Designing an antibody Fv against a DtxR family regulator

A lysine on a loop between helices marks this site, with leucines, arginines and acidic residues nearby. The target is a Mn-dependent DtxR family transcriptional regulator from Micrococcales, possibly just one domain of it. All structures and outcomes here are computed predictions, plausible but unverified by measurement.

Target: MIEAALSTASPEDMDFFQAMATDDGPSATGDIGRRLGAKTNLVANYRARLLAAGLMETAGYGIVDFAMPGPRRYLRSKHTA

Starting Fv: VH: QVQLQQPGAELVKPGASVKLSCKASGYTDDINVFHWVKQRPGRGLEWIGRIIEAIGSAKYNEKFKSKATLTVDKPSSTAYMQLSSLTSEDSAVYYCARQIGELDSYLDYWGQGTTLTVSS VL: QAVVTQESALTTSPGETVTLTCRSSTGAVDDDNDANWVQEKPDHLFTGLIGGTSNRAPGVPARFSGSLIGDKAALTITGAQTEDEAIYFCALISYTPSVFGGGTKLTVL

Predicted starting complex, target first:
């Protein structure tokens, strides 16, 4: 269940996921940082933690995506309401 | 040329609420974070909070989290701060300032400030 | 909660080098709490000078520089000018809560 998988995420982890959800597919980590107003090393720290937690996966050099289908639709529905 | 436009003044009664606006104009695709700052005479600057435009996520100074509510209207590039249950302690100049991109490094553009007067 | 401490006032003369400092109560200034320096001139004219501890904002004169000195952030004005008389705020801007210092009033005589 997507909601259960995300329930362990910190508020800052949710910010990272919300920034990813603005893309229709994989996200460049530079674009995530720009959207959040976050420094490169902060983005790298969250990326490393979320990859280790299995909540996202690499999708190319400097590119990440959600590790499972569905989080993008779920996260977008939370903000459009 | 990026500008942050704020109303010059607001006069309100104690106990009321007010919603202060900060409209970004010019080149706005680099504006990602709006910061709100309070200035009272002789008291320096107090950081109230910030909101991330792209995702609507706000963080607050603990001192202000029961007083201020930050929102953003992304299509119009306008940030809002609502102040509730106003008292004379809320009389101040309120600024918005921009932090761009991945740069948590500077607040490069500031609004001219809104002077809020809370008076009976 | 972090407290940012700055000198309350400093006096310098035209052409002199002056250094303002900014200390955090929670420890050394680092990548998570990089210092920003903001100048306030009369009529509430705020100008961002320095961010990321050392990155000068576009259009800011080269005489302004930011650095770390020990565990503090520092703003150095090399060759101060009379127009540099202002209040200088240090802010620790971060992704989480941010905080301003009390400001340093710089007098140039």

Binder residues carry HC or LC for heavy or light chain, and unlabelled residues are the target's. Numbering is sequential along each chain, not by an antibody scheme. Each mutant is made from, and compared with, the best design so far.

Q: HC Glu102 grazes Arg34 and Ala38, while HC Asp104 has no stable contact. What happens to binding with HC E102S + HC D104E?

A: Predicted binding stays about the same, so the starting design stands. The serine brushes Gly37 and the new glutamate finds no partner.

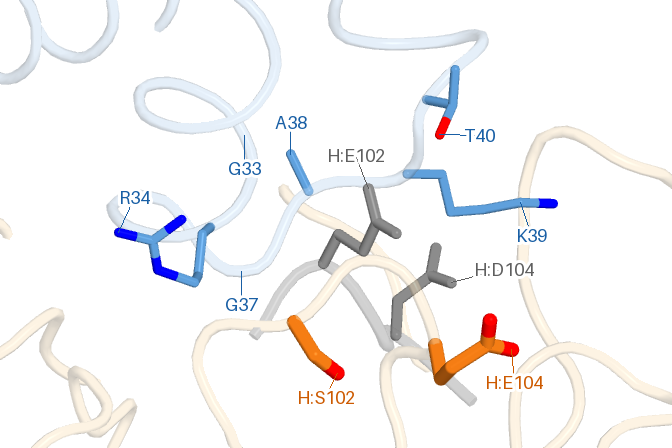
HC E102S + HC D104E near Arg34, Gly37 and Lys39, with old side chains gray, new ones orange and target residues blue. Each close-up shows one of several predicted models, with close polar atoms joined by dashes; the description keeps to bonds found in a majority of the models.

Q: HC Ser105 lacks a steady partner, and LC Thr96 just reaches Glu12. Does HC S105N + LC T96K gain affinity?

A: Yes, predicted affinity improves, and both substitutions carry forward. HC Asn105 lightly touches Gly37 and Lys39, while LC Lys96 makes no lasting contact. Such faint contacts hardly explain the gain.

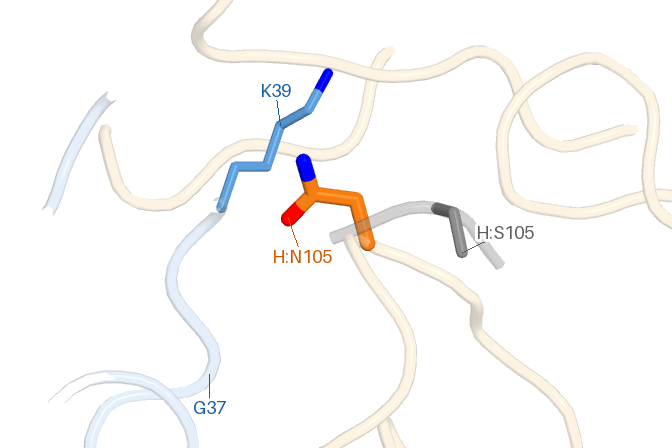
HC S105N beside Gly37 and Lys39.

Q: HC Ala54 rests against Arg35, and HC Asp104 now lies against Lys39. What does HC A54E + HC D104K do to binding?

A: It impairs modelled binding. HC Glu54 keeps Arg35 and adds a backbone hydrogen bond to His79, but HC Lys104 leaves Lys39, and HC Glu102 loses its packing against Arg34. Repulsion between the lysines may contribute.

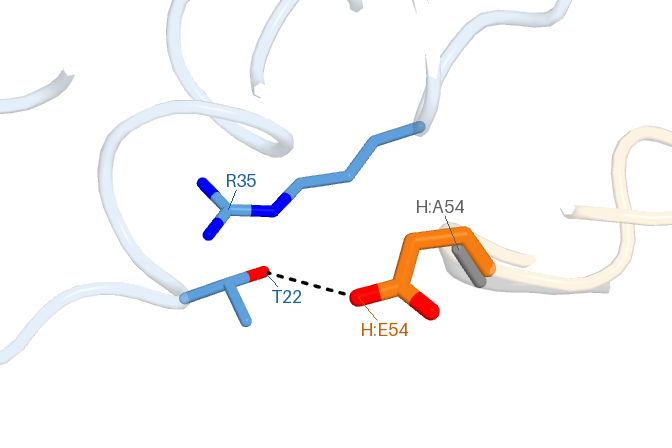
HC A54E near Thr22 and Arg35.

Q: HC Asp104 contacts Lys39, while LC Asn55 has no regular partner. Does binding rise after HC D104E + LC N55S?

A: Yes, it is predicted to rise, and both are kept. HC Glu104 retains Lys39 and hydrogen-bonds to the backbone and side chain of Thr40. LC Ser55 stays unengaged, and HC Ile31 loses Arg34. The glutamate's reach probably helps, though it found no partner earlier, so its neighbours seem to matter.

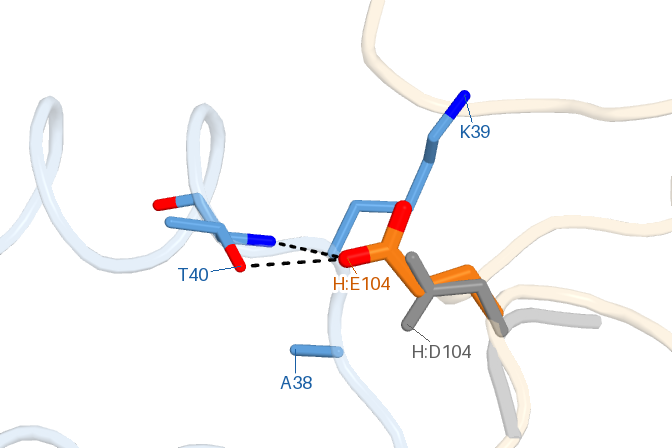
HC D104E with Ala38, Lys39 and Thr40.

Q: In CDR-H2, HC Ile52 sits against Leu36, and HC Ile55 against Asp15 and Gln18. What happens if we introduce HC I52N + HC I55T?

A: Expected binding decreases sharply, and no reliable bound arrangement emerges. Polar replacements probably weaken the nonpolar packing, though either could be responsible.

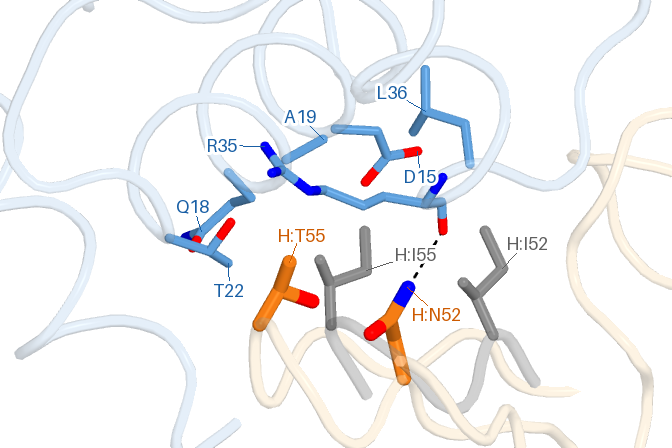
HC I52N + HC I55T near Asp15, Gln18 and Leu36.

Q: HC Gly101 skims Gly33, Arg34 and Gly37, and LC Asp32 skims Lys39 and Leu42. Is HC G101A + LC D32N a gain in affinity?

A: No, it reduces predicted affinity. HC Ala101 and HC Ile31 meet Arg34, HC Ile55 gains Ala19 and His79, and LC Asn32 brushes Asn41. However, HC Glu104 loses Lys39 and its hydrogen bonds to Thr40, which may outweigh those additions.

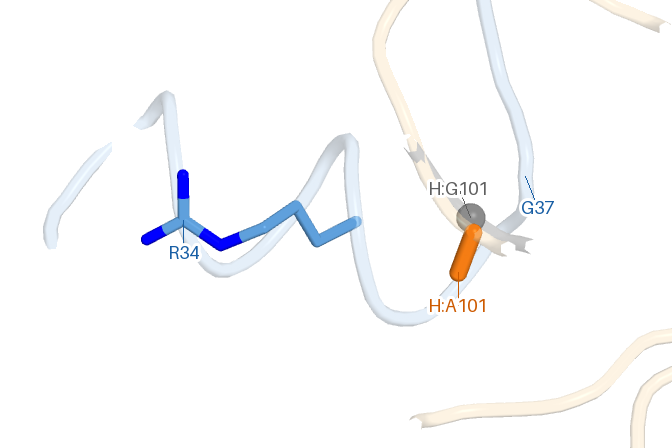
HC G101A beside Arg34 and Gly37.

Q: HC Asn105 leans on Lys39. LC Tyr95, in CDR-L3, nestles among Glu12, Asp15, Leu36, Ala38 and Leu42, hydrogen-bonding to Asp15. How does HC N105S + LC Y95H affect binding?

A: It severely impairs predicted binding, leaving the Fv's placement uncertain. Earlier designs tolerated HC Ser105, so suspicion falls on the histidine, probably too short to both cover the leucines and reach Asp15.

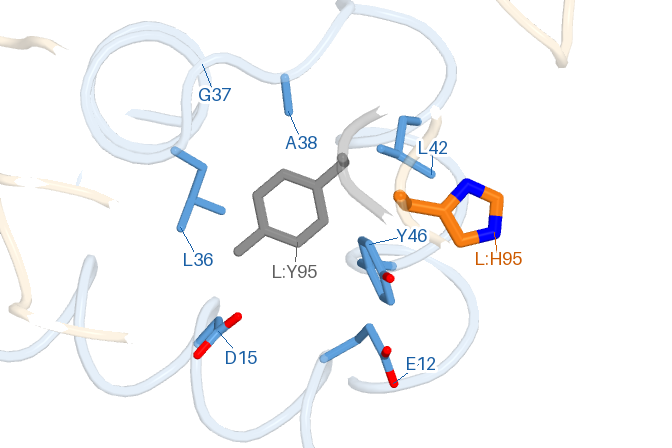
LC Y95H among Glu12, Asp15, Leu36 and Leu42.

Q: HC Ile52 touches Leu36, and LC Asp34 forms a salt bridge with Lys39. Will binding rise with HC I52R + LC D34E?

A: No, computed binding falls steeply, with no dependable complex. Arginine brings bulk and charge to a nonpolar contact, and the longer glutamate may misalign the salt bridge.

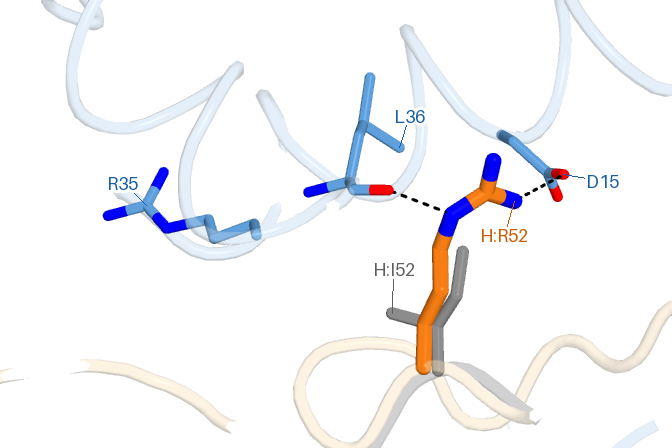
HC I52R near Asp15, Arg35 and Leu36.

Q: HC Ile55 and LC Tyr95 both contact Asp15, and the tyrosine also covers Leu36 and Leu42. What follows from HC I55L + LC Y95R?

A: Predicted binding decreases greatly, and the Fv cannot be placed with confidence. Flexible, charged arginine seems a poor substitute for a ring against leucines, though the altered branching of HC Leu55 could also matter.

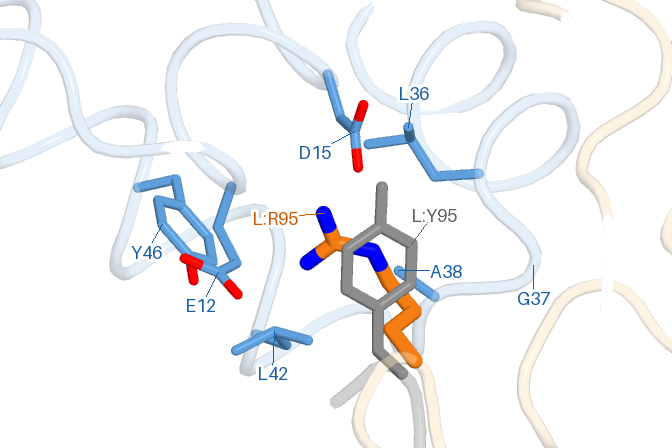
LC Y95R with Glu12, Asp15, Leu36 and Leu42.

Q: At those same positions around Asp15, does HC I55T + LC Y95V improve affinity?

A: No, modelled affinity is much reduced, and the binding geometry is unresolved. Valine is nonpolar but lacks tyrosine's reach and hydroxyl, while threonine offers less surface than isoleucine. Both may leave gaps.

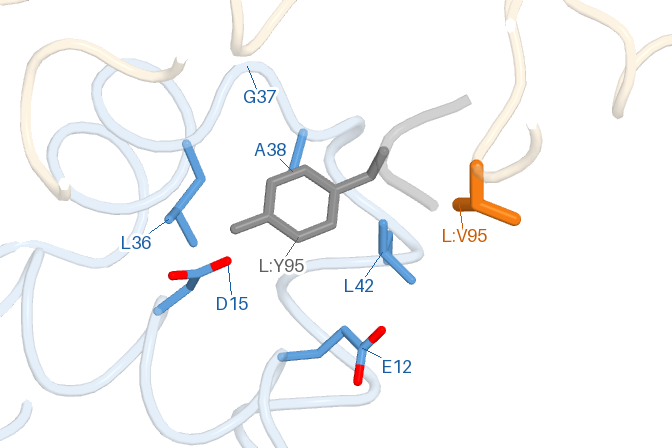
LC Y95V near Asp15, Leu36 and Leu42.

Q: HC Ile52 presses on Leu36, while LC Asp32 grazes Lys39 and Leu42. What does HC I52D + LC D32N do?

A: It greatly impairs expected binding, giving no trustworthy complex. Burying a carboxylate against leucine is probably costly, although LC D32N also appeared in an earlier setback.

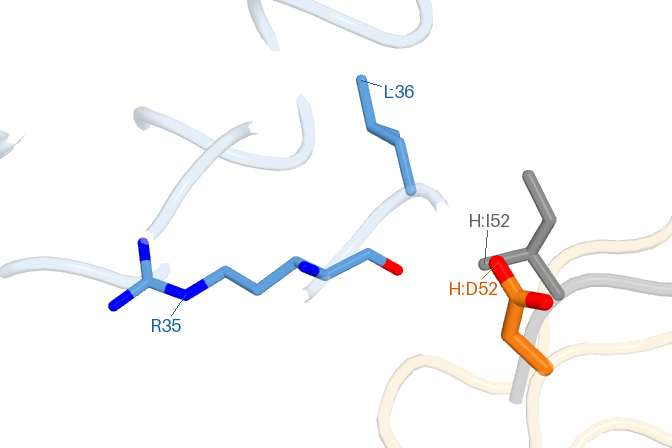
HC I52D near Arg35 and Leu36, with the mutant overlaid on the earlier design's pose.

Q: HC Ala54 contacts Arg35, and HC Gly101 only skirts Gly33, Arg34 and Gly37. Does binding rise after HC A54L + HC G101T?

A: Yes, predicted binding rises, and both carry forward. HC Leu54 spans Thr22 and Arg35, with a backbone hydrogen bond to His79. HC Thr101 lies against Arg34 and Gly37 and hydrogen-bonds to the Arg34 backbone. Elsewhere, HC Lys59 settles against Glu12 and LC Asp30 gains a salt bridge to Lys39, while HC Gln99 loses its hydrogen bond to Gly37, and HC Glu102 and HC Glu104 lose packing. Fuller surface coverage, plus a hydroxyl that alanine could not supply, may explain the net gain.

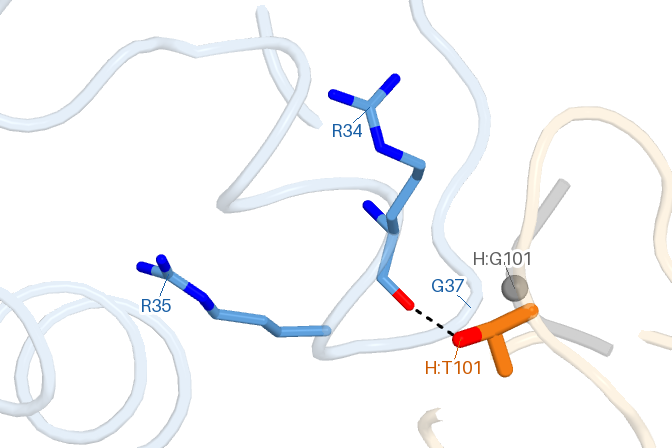
HC G101T beside Arg34, Arg35 and Gly37.

Q: Neither HC Val33 nor HC Ile100 consistently touches the target. Is HC V33I + HC I100N a gain in affinity?

A: Yes, computed affinity improves, and both are retained. HC Ile33 just reaches Leu36 and Gly37, and HC Asn100 remains unengaged. HC Glu102 now lies against Arg34 and forms a salt bridge with it, suggesting an indirect benefit through the positioning of CDR-H3.

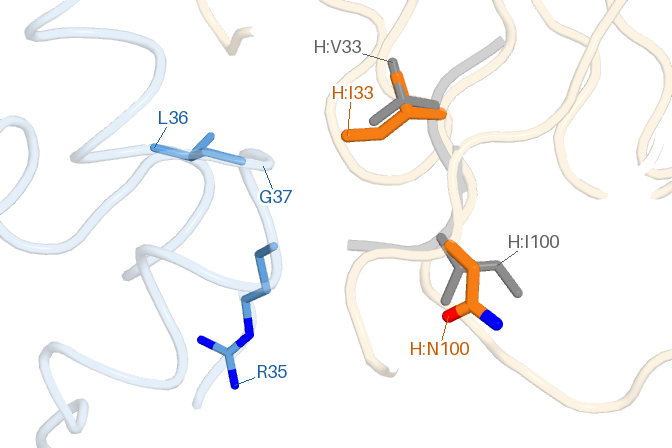
HC V33I + HC I100N near Arg35, Leu36 and Gly37.

Q: HC Glu102 pairs with Arg34, and LC Tyr95 bridges Asp15 and the leucines. What happens with HC E102R + LC Y95S?

A: Predicted binding decreases sharply. HC Arg102 puts positive charge beside Arg34, and LC Ser95 keeps only Leu42. LC Asp32 gains a hydrogen bond to Asn41, while LC Asp30 loses its backbone bond to Lys39. Repulsion and the missing ring probably both hurt.

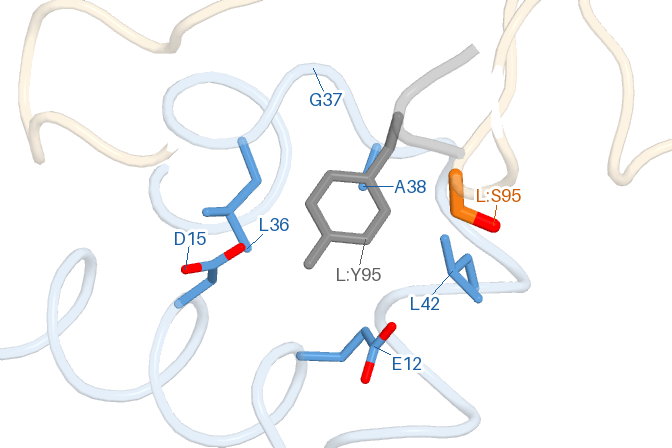
LC Y95S among Asp15, Leu36 and Leu42.

Q: HC Ile55 lies along Asp15 and Gln18, and LC Lys96 now brushes Leu42. What does HC I55K + LC K96Y do to binding?

A: It strongly impairs modelled binding, with no convincing bound orientation. Despite nearby Asp15, lysine may fit less well than compact isoleucine, or the new tyrosine may crowd LC Tyr95.

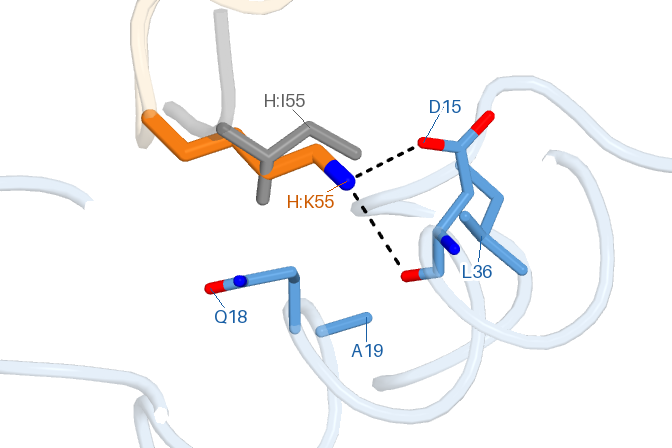
HC I55K near Asp15, Gln18 and Ala19.

Q: HC Ser57 hydrogen-bonds to Asp15, and LC Asp30 makes a backbone hydrogen bond to Lys39. Does binding rise after HC S57N + LC D30Q?

A: No, it is predicted to fall. HC Asn57 keeps the bond and adds packing against Asp15, but LC Gln30 scarcely reaches Lys39. Losing a bond and a negative charge near that lysine is a plausible cause.

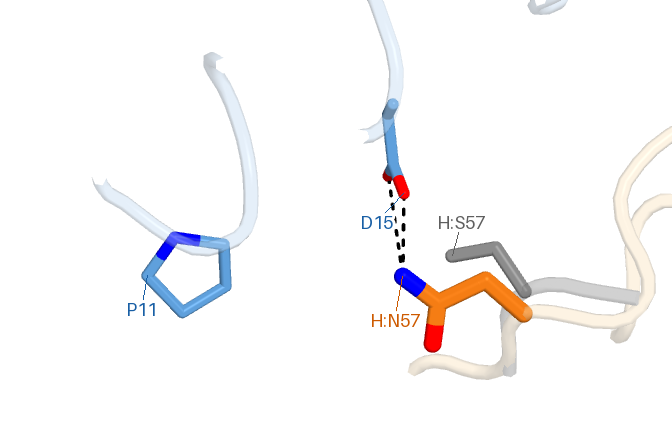
HC S57N beside Pro11 and Asp15.

Q: HC Ser57 bonds to Asp15, and HC Thr101 to the Arg34 backbone. What happens if we introduce HC S57Q + HC T101Y?

A: Expected binding decreases greatly. HC Gln57 rests on Asp15 and HC Tyr101 on Gly33, Arg34 and Gly37, but both hydrogen bonds vanish, as does HC Lys59's packing against Glu12. Added bulk apparently cannot replace well-placed hydroxyls.

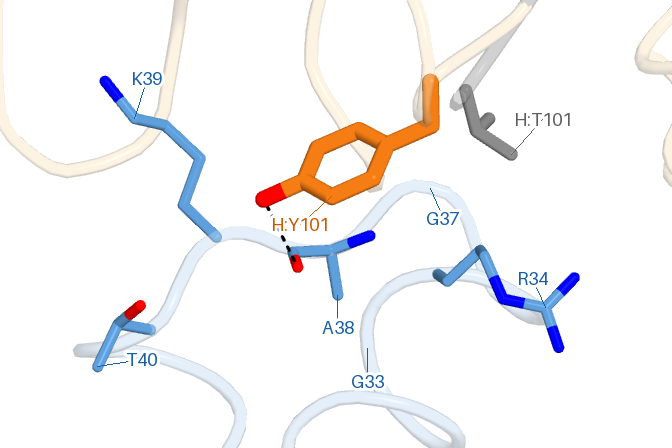
HC T101Y near Gly33, Arg34 and Gly37.

The best design overall carries HC V33I + A54L + I100N + G101T + D104E + S105N and LC N55S + T96K. It is predicted to bind far better than the start, with a confidently modelled interface.

Final Fv: VH: QVQLQQPGAELVKPGASVKLSCKASGYTDDINIFHWVKQRPGRGLEWIGRIIELIGSAKYNEKFKSKATLTVDKPSSTAYMQLSSLTSEDSAVYYCARQNTELENYLDYWGQGTTLTVSS VL: QAVVTQESALTTSPGETVTLTCRSSTGAVDDDNDANWVQEKPDHLFTGLIGGTSSRAPGVPARFSGSLIGDKAALTITGAQTEDEAIYFCALISYKPSVFGGGTKLTVL

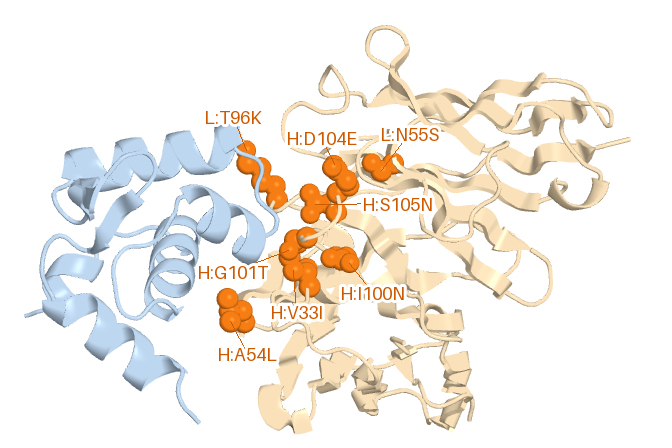
The final complex, with the target pale blue, the binder pale orange and side chains that differ from the start as orange spheres.

So what does this target want? Substitutions came in pairs, so individual preferences remain inferences. The predictions favor a core of LC Tyr95, with its ring against Leu36 and Leu42 and its hydroxyl at Asp15, alongside nonpolar HC Ile52 and HC Ile55. Every mutant altering one of these fared far worse.

Around that core they favor complementary charges: HC Lys59 for Glu12, HC Glu102 for Arg34, and LC Asp34 for Lys39, which also takes backbone hydrogen bonds from LC Asp30 and LC Asn33. Small hydroxyl side chains suit HC positions 57 and 101, and HC Leu54 covers Thr22 and Arg35. They disfavor polar or charged replacements for the core isoleucines, loss of the tyrosine, positive charge facing Arg34 or Lys39, and bulk gained at the cost of a hydrogen bond.